The target was a bacterial Pleckstrin homology domain-containing protein.

Target sequence: MTNNRVTVTDRHLVIEPVGLDKFWSLTRRLRFPLESVRGATHDPGMRDEPKGWRGPGLGLPGKLSGTFHSGGTKQFWNISGYERAVVITLSPDERFDRVVITVDDPHETVRTINGSAGGQ

Starting binder: DYFNPENGFSFDELVEILRLAIKQYRKNGYTSDESIEKRGIRMFGKDMYLKLKKELEKRLAAQ

Co-folded model of the target and the binder:
Amino acid sequence: MTNNRVTVTDRHLVIEPVGLDKFWSLTRRLRFPLESVRGATHDPGMRDEPKGWRGPGLGLPGKLSGTFHSGGTKQFWNISGYERAVVITLSPDERFDRVVITVDDPHETVRTINGSAGGQ
Amino acid sequence: DYFNPENGFSFDELVEILRLAIKQYRKNGYTSDESIEKRGIRMFGKDMYLKLKKELEKRLAAQ
């Protein structure tokens, strides 16, 4: 099962693939300044999103892990299905334009991210 | 770059990740040499996969 731990500190949004997902995504953690976070949504509709072409990472039926390139954007994906998918949009000068991850509680995760970036 | 300490893995770590990925693919029904190679190349890119595969085979032969 794919999962990601999302932590908001005073200054950063931290996304950590849990356990073996570090290996499947080839990513130990992602860290972004909160000022770079544009917003988060719970979006199962990403099922219909064109993924573009895949960079490094493990793929299996129903599982997307790693870097993806679509429409001139660079995106990090680490999901198992779409029901618990959260989409995080970042400023253009970050390593990724968008992060798409499975989390335990999408509504709480979105609320935490948007609340911490809330002066936006 | 996969060797950034915050966002990447060393070559030795990538060899172990390849070993684990092969097991994971086999568990999911990808058991032929061709299907494993195809997925390894997709996961790491061709140049890196070939380097990792060579080292993994060397380590397995030394057991």

Every structure and effect described here came from a prediction model, and no binding was ever measured.

## Step 1: positions 7 and 20

The first swaps were N7M+L20Y, and predicted binding was far weaker. In the starting design, the binder's L20, on helix 2, rested against the target's F23 and W24, while its N7 only brushed the target. The variant could not be placed with confidence. Tyrosine may have been too bulky beside those aromatic rings, though either swap could have been responsible. The starting design stayed.

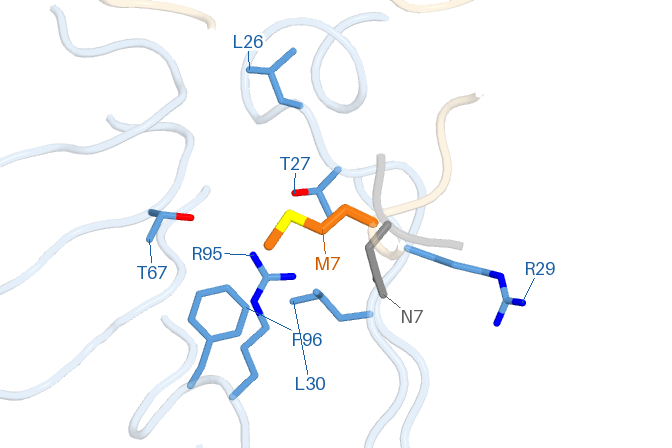
N7M near target L26, T27, R29 and R95, with the old side chain gray, the new one orange and target residues blue. These views use one predicted model apiece and draw its polar contacts as dashes; the text follows the consensus of the predictions, so the two can differ.

## Step 2: positions 17, 20 and 42

With I17L+L20W+R42Q, computed binding went down sharply. The binder's I17 and L20, about a helical turn apart, had together covered target F23, W24 and L26, whereas its R42 had hardly made contact. No reliable complex emerged, so we can only infer that reshaping that hydrophobic pair spoiled the fit. These swaps were dropped.

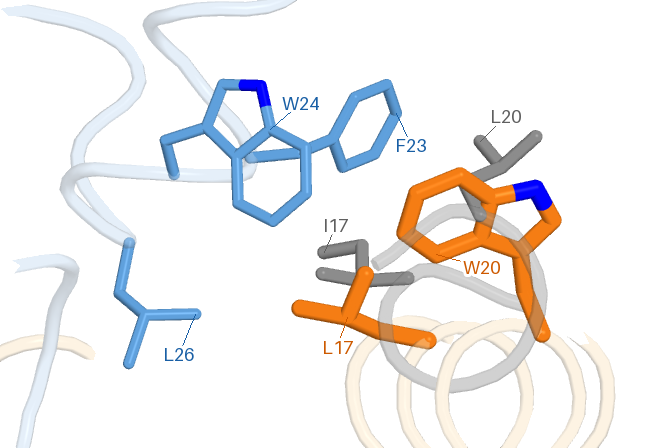
I17L+L20W beside target F23, W24 and L26.

## Step 3: positions 8 and 24

Next came G8S+Q24Y, and predicted affinity was higher. On binder helix 2, Q24 had touched only target W24, but the tyrosine also reached target L58 and L60. In the binder's loop, S8 kept glycine's backbone hydrogen bond to target R28. Elsewhere, binder Y25 gained a hydrogen bond to the backbone of target G59, and binder R42 settled against target R54.

An aromatic ring bridging hydrophobic side chains is a plausible explanation, although neither swap was tested alone. This became the best design so far.

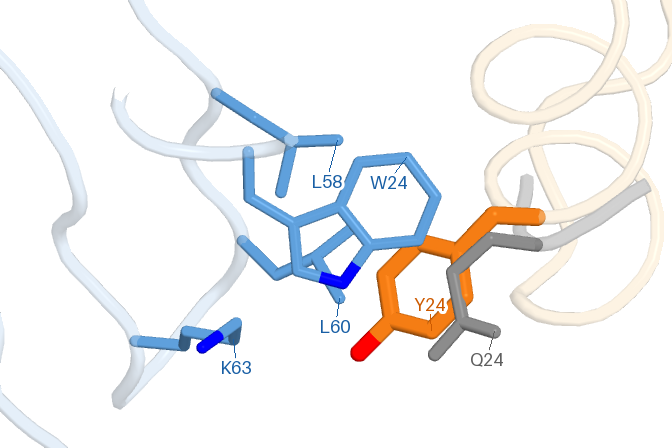
Q24Y with target W24, L58, L60 and K63.

## Step 4: positions 14, 27 and 43

The predicted effect of L14M+K27E+M43F was negative. On binder helix 3, F43 did what methionine had done, lying against target W24, L26, G57 and L58 and hydrogen bonding to G57, backbone to backbone. Binder M14 and E27 made no lasting contact. The newly gained contacts with target G59 and R54 disappeared, for no obvious local reason, and the step 3 design stood.

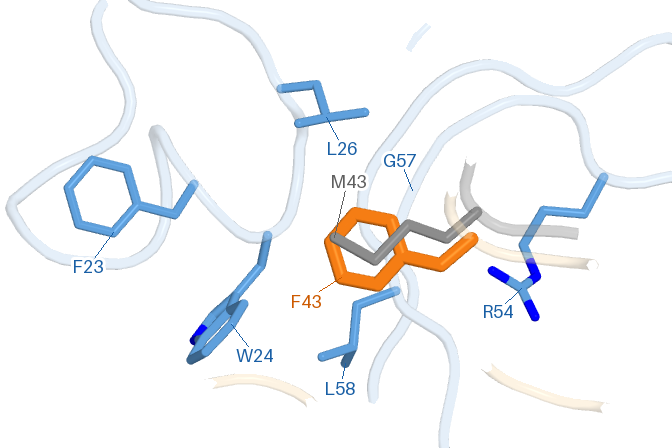
M43F among target W24, L26, G57 and L58.

## Step 5: positions 23, 39 and 43

The phenylalanine returned in K23E+R39Q+M43F, and predicted binding was stronger. Binder R39 had had no stable partner, but Q39 formed a hydrogen bond to target R54. Trading a positive charge for a neutral amide near an arginine may have eased repulsion. The binder's E6 also gained a backbone hydrogen bond to target R28, while its F43 kept methionine's contacts and its E23 stayed off the interface.

Notice that M43F had now appeared in both a loss and a gain, which suggested that its companions mattered. All three swaps were carried forward.

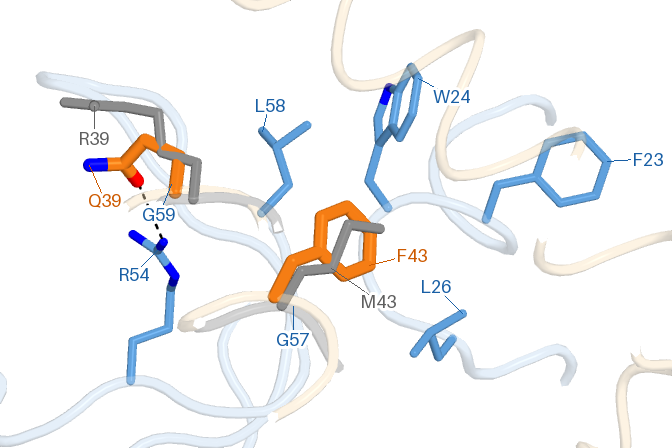
R39Q+M43F with target W24, L26, R54, G57 and L58.

## Step 6: positions 4 and 17

After N4S+I17L, predicted affinity was much lower. Binder position 4 was peripheral before and after. At position 17, leucine still met target F23 but exchanged target L26 for W24, and binder L20 lost its own hold on W24. The hydrogen bonds gained in step 5 went too. Simply moving a side chain's branch point may have unsettled the packing, and the pair was discarded.

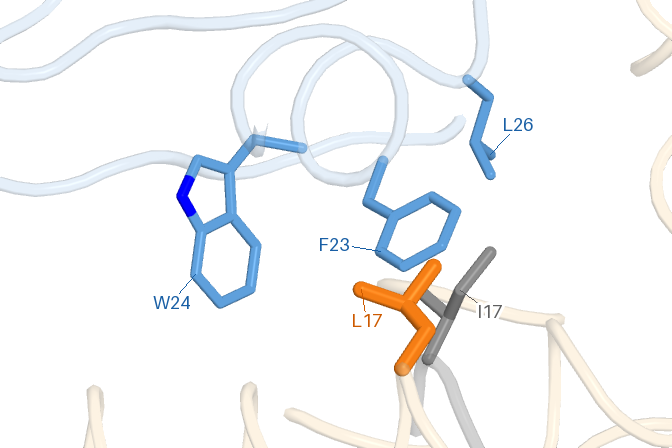
I17L beside target F23, W24 and L26.

## Step 7: positions 6, 13 and 17

E6I+E13S+I17V had a strongly negative predicted effect and was rejected. Binder E6 and E13 had formed salt bridges with target R29 and R28, respectively. The variant removed both charges and shortened the side chain facing target F23 and L26. With no dependable model of the complex, lost attraction and lost packing were both possible causes.

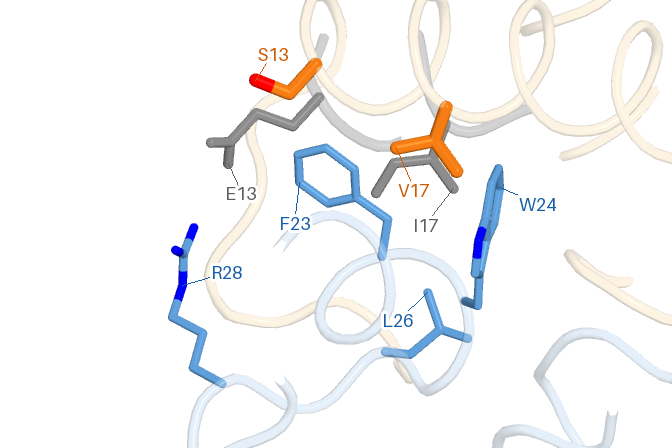
E13S+I17V with target F23, W24, L26 and R28.

## Step 8: positions 2 and 7

Computed binding went down with Y2D+N7D. Binder Y2 had lain against target P56 and made a backbone hydrogen bond to R95, and aspartate kept neither contact. Binder N7 had hydrogen bonded to the backbone of target R28 and R29, which D7 only grazed. You might expect acids to suit these arginines, but the ring and the amide apparently offered more than charge did. Neither swap was kept.

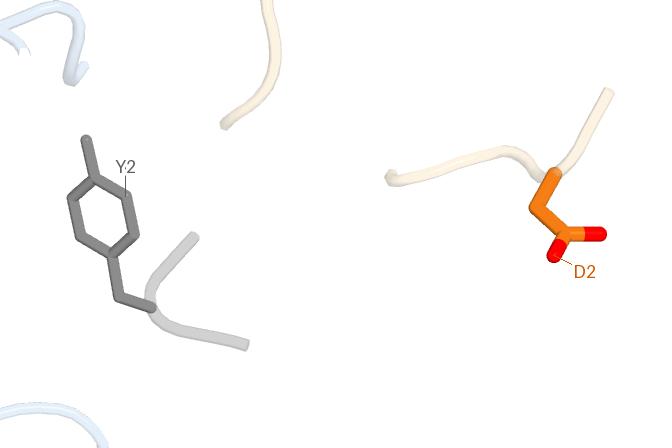
Y2D, with the old binder laid onto the new pose and no target residue near enough to draw.

## Step 9: positions 20 and 44

For L20I+F44M, predicted binding was much weaker. Binder L20 had sat against target F23 and W24, while F44, on binder helix 3, only skimmed target L26. Isoleucine branches closer to the backbone and perhaps fitted less well, or F44 may have supported the binder's own fold. The complex was too uncertain to tell us, and the step 5 design remained.

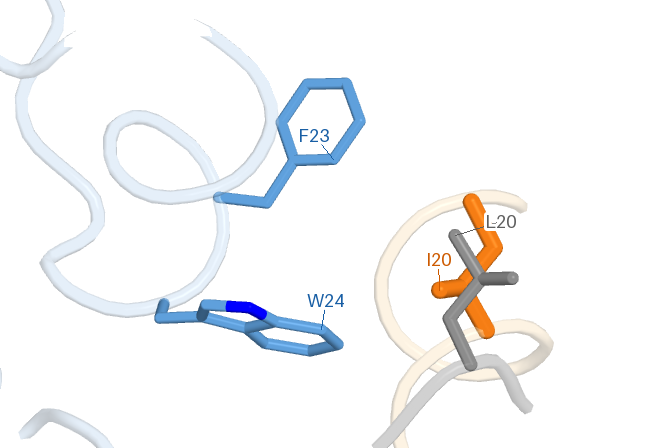
L20I next to target F23 and W24.

## Step 10: positions 3 and 43

F3W+F43M left computed binding about the same. Back at binder position 43, methionine made the same contacts as phenylalanine, including the backbone bond to target G57. Binder F3 had scarcely reached target R95, and W3 found no steady partner. Either hydrophobic residue thus seemed acceptable at 43, and the best design so far was unchanged.

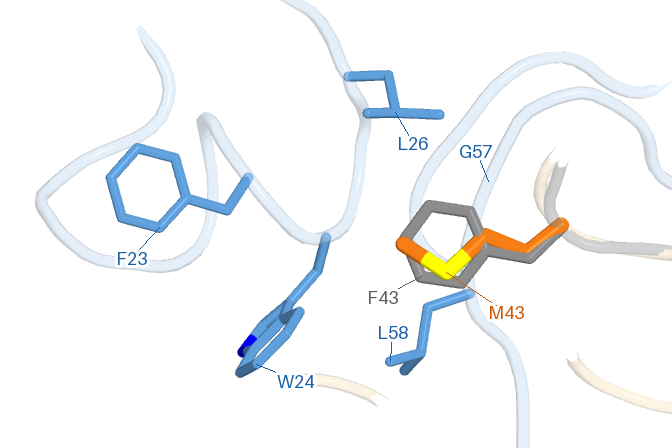
F43M among target W24, L26, G57 and L58.

## Step 11: positions 4 and 20

With N4Y+L20I, predicted affinity was far lower. Binder Y4 only brushed target L26, and binder I20 still lay against target F23 and W24. Yet hydrogen bonds from binder E6, Y25 and Q39 to target R28, G59 and R54 were lost, suggesting a shift across the interface. L20I had again accompanied a large drop, though never on its own. The variant was set aside.

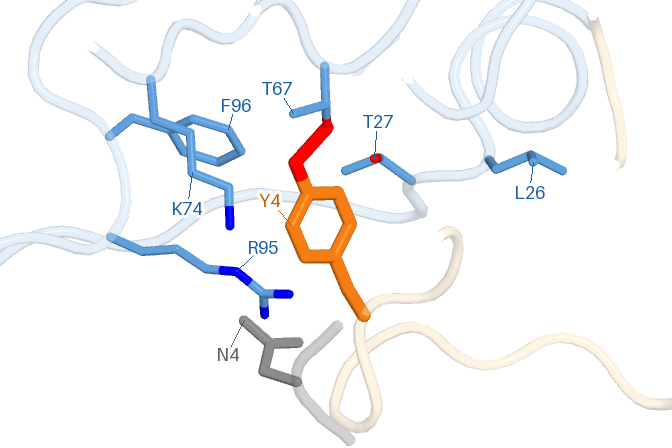
N4Y near target L26, T27 and R95, with the old binder laid onto the new pose.

## Step 12: positions 8, 20 and 42

S8W+L20Y+R42E sent computed binding steeply down. The swaps put a large ring in the binder loop that bonded to target R28, an acid where the binder met target R54, and tyrosine once more opposite target F23 and W24. No convincing arrangement was found. If glutamate offered any attraction to R54, the added bulk elsewhere presumably outweighed it. Nothing was retained.

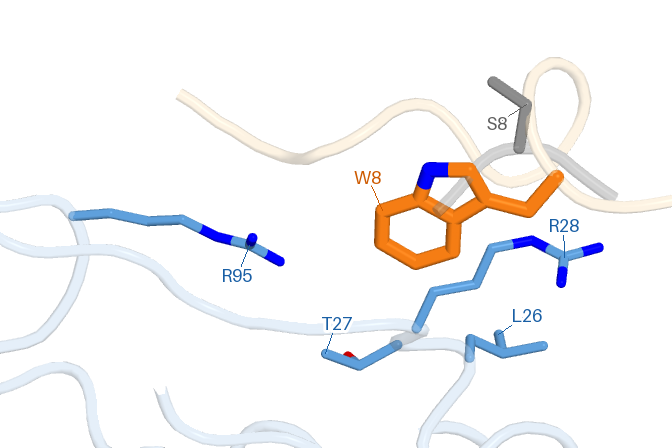
S8W with target L26, T27, R28 and R95.

## Step 13: positions 1, 24 and 43

The predicted effect of D1E+Y24I+F43K was strongly negative. Binder D1 had been marginal, but binder Y24 and F43 had both pressed against target W24 and L58. Losing one ring and replacing the other with a charge probably suited that greasy surface poorly. The model gave no trustworthy complex in which to check this, and the swaps were abandoned.

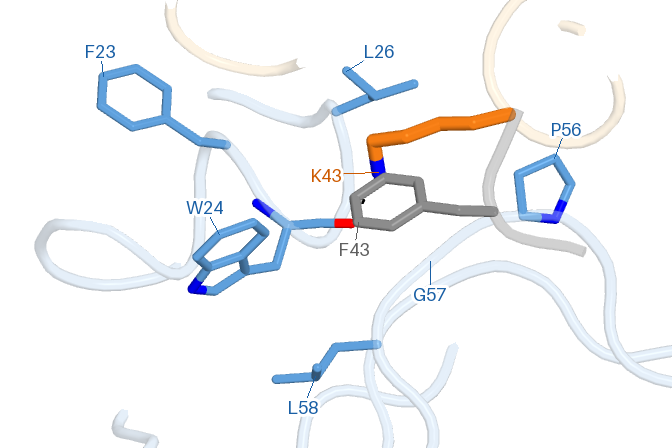
F43K among target W24, L26, G57 and L58.

## Step 14: positions 20, 25 and 28

Predicted binding was far weaker for L20K+Y25I+N28A, all on binder helix 2. K20 still reached target F23 and W24, but brought a charge to a hydrophobic patch. I25 lost tyrosine's packing against target L58 and its hydrogen bond to G59, and A28 hardly reached target L60. Binder Q39 also let go of target R54. Any of these could have contributed, and the step 5 design stayed.

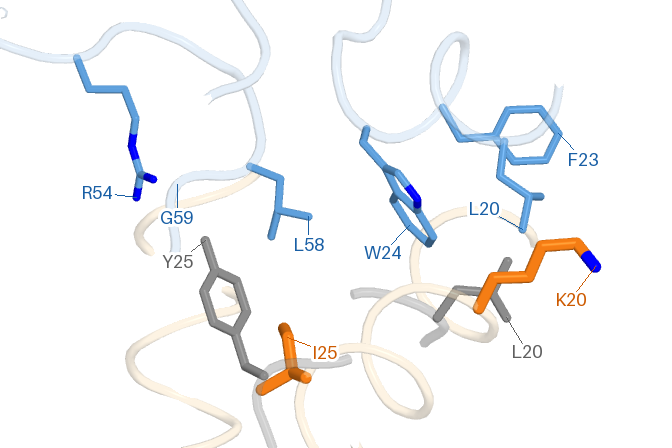
L20K+Y25I with target F23, W24, L58 and G59.

## Step 15: positions 42 and 43

With R42Y+F43M, predicted affinity was essentially unchanged. Binder Y42 leaned on target R54 as arginine had, without the like charge. Binder M43 lost contact with target L26 but kept W24, L58 and the backbone bond to G57. These helix 3 positions appeared to allow some variety, unless opposing effects cancelled. The variant was not adopted.

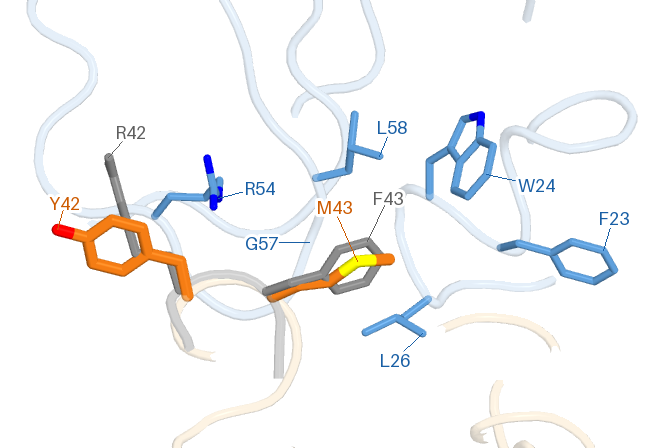
R42Y+F43M with target W24, L26, R54, G57 and L58.

## Step 16: positions 3 and 5

Computed binding went up with F3Y+P5E, both on binder helix 1. Where F3 had only grazed target R95, Y3 rested against it, and tyrosine's ring is generally a good partner for arginine. Position 5 made no steady contact either way, so any contribution from glutamate was probably indirect, through helix shape or overall charge. The credit could not be divided, and both swaps entered the best design so far.

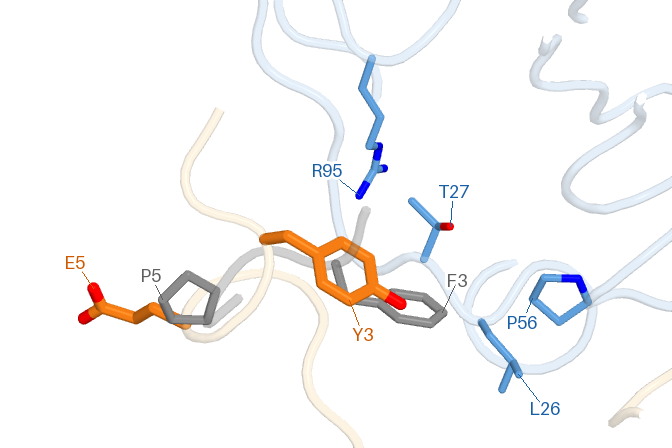
F3Y+P5E near target L26, T27, P56 and R95.

## Step 17: positions 24, 25 and 42

Y24W+Y25L+R42Q made predicted affinity much lower. The binder's new tryptophan kept tyrosine's partners and even added target K63. However, binder L25 could not make the hydrogen bond to target G59 and scarcely met L58, while binder Q42 largely withdrew from target R54. Binder I17 and N28 also lost target L26 and L60, respectively. Extra reach in one place apparently could not repay losses around it, so the step 16 design stood.

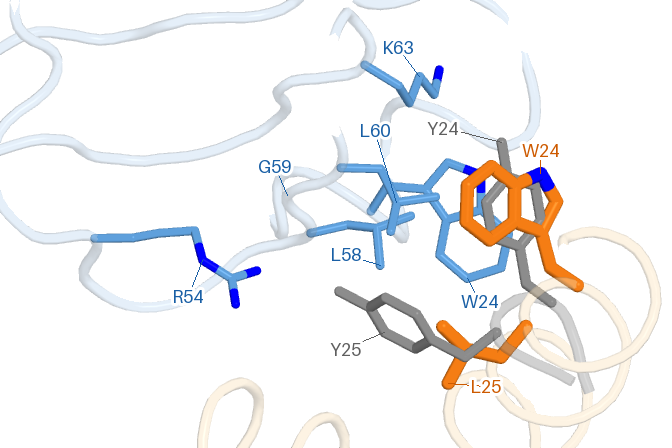
Y24W+Y25L with target W24, L58, G59, L60 and K63.

## Step 18: positions 7, 9 and 25

For N7S+F9W+Y25S, the predicted effect was large and negative. Binder N7 and Y25 had both hydrogen bonded to the target's backbone, and binder F9 had nestled against target F23, L26 and R28. Serine may have been too short to keep those bonds, or tryptophan too large for the site. The variant's placement was uncertain, and it went no further.

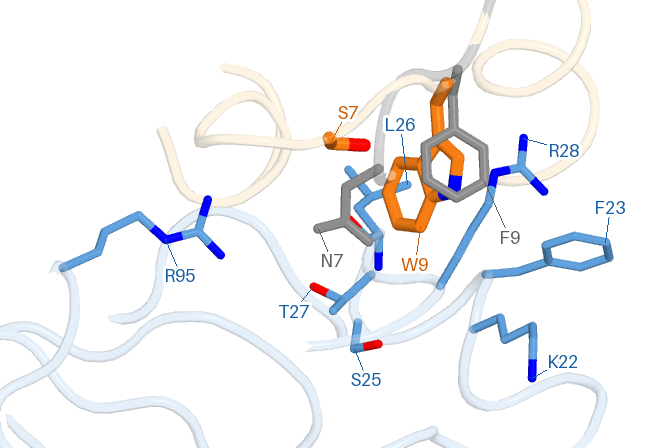
N7S+F9W near target F23, L26, T27 and R28, with the variant laid onto the earlier design's pose.

## Step 19: positions 17, 20 and 43

With I17A+L20V+F43Q, computed binding went far down. These binder positions had together covered target F23, W24, L26 and L58. Shrinking two and making the third polar likely removed much of the hydrophobic contact, though no reliable complex was available to confirm it. The swaps were not kept.

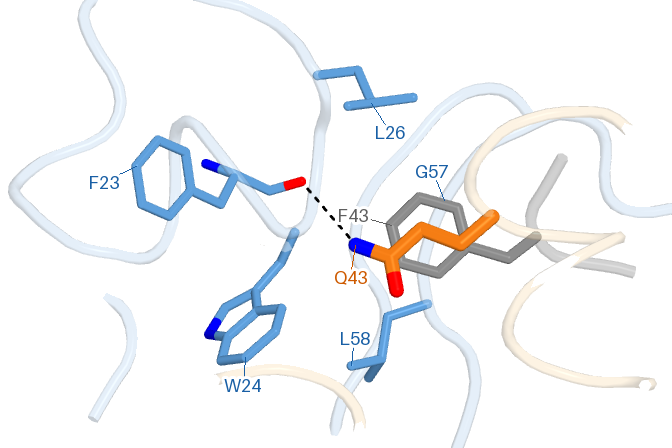
F43Q among target F23, W24, L26, G57 and L58.

## The resulting design

The best design overall came from step 16. It carried F3Y+P5E+G8S+K23E+Q24Y+R39Q+M43F, its interface was modelled with confidence, and its predicted binding was far stronger than that of the starting design.

Final binder: DYYNEENSFSFDELVEILRLAIEYYRKNGYTSDESIEKQGIRFFGKDMYLKLKKELEKRLAAQ

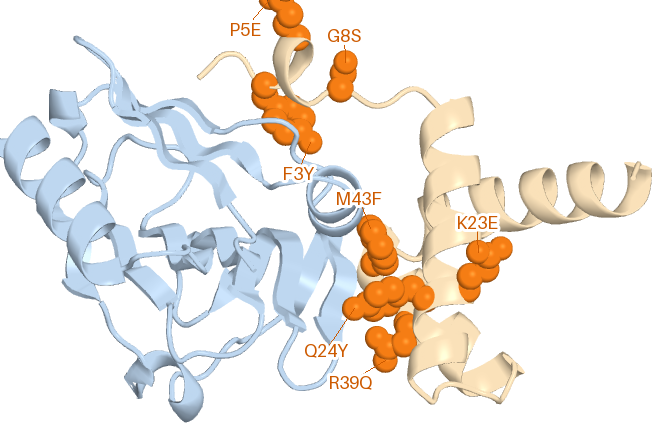
The whole final complex, with the target pale blue, the binder pale orange and side chains that differ from the start as orange spheres.

So what did this target want? The predictions favored a closely fitted hydrophobic center, with binder F9, I17 and L20 over target F23, W24 and L26. They accepted phenylalanine or methionine at binder position 43, its backbone bonded to target G57. Alongside, they favored tyrosines at binder positions 24 and 25, one spanning target W24, L58 and L60 and the other bonding to the backbone of target G59.

Around that center, they favored specific partners for the target's arginines: binder E13 for a salt bridge to R28, the amide of N7 for the backbone of R28 and R29, neutral Q39 for R54, and aromatic Y3 for R95.

Because swaps always came in groups, the lessons for single positions remain inferences. Still, every variant that altered binder I17 or L20, however conservatively, had far weaker predicted binding. The predictions also argued against a polar or charged residue at binder position 43, against giving up Y25, and against adding acids at the cost of existing packing and hydrogen bonds.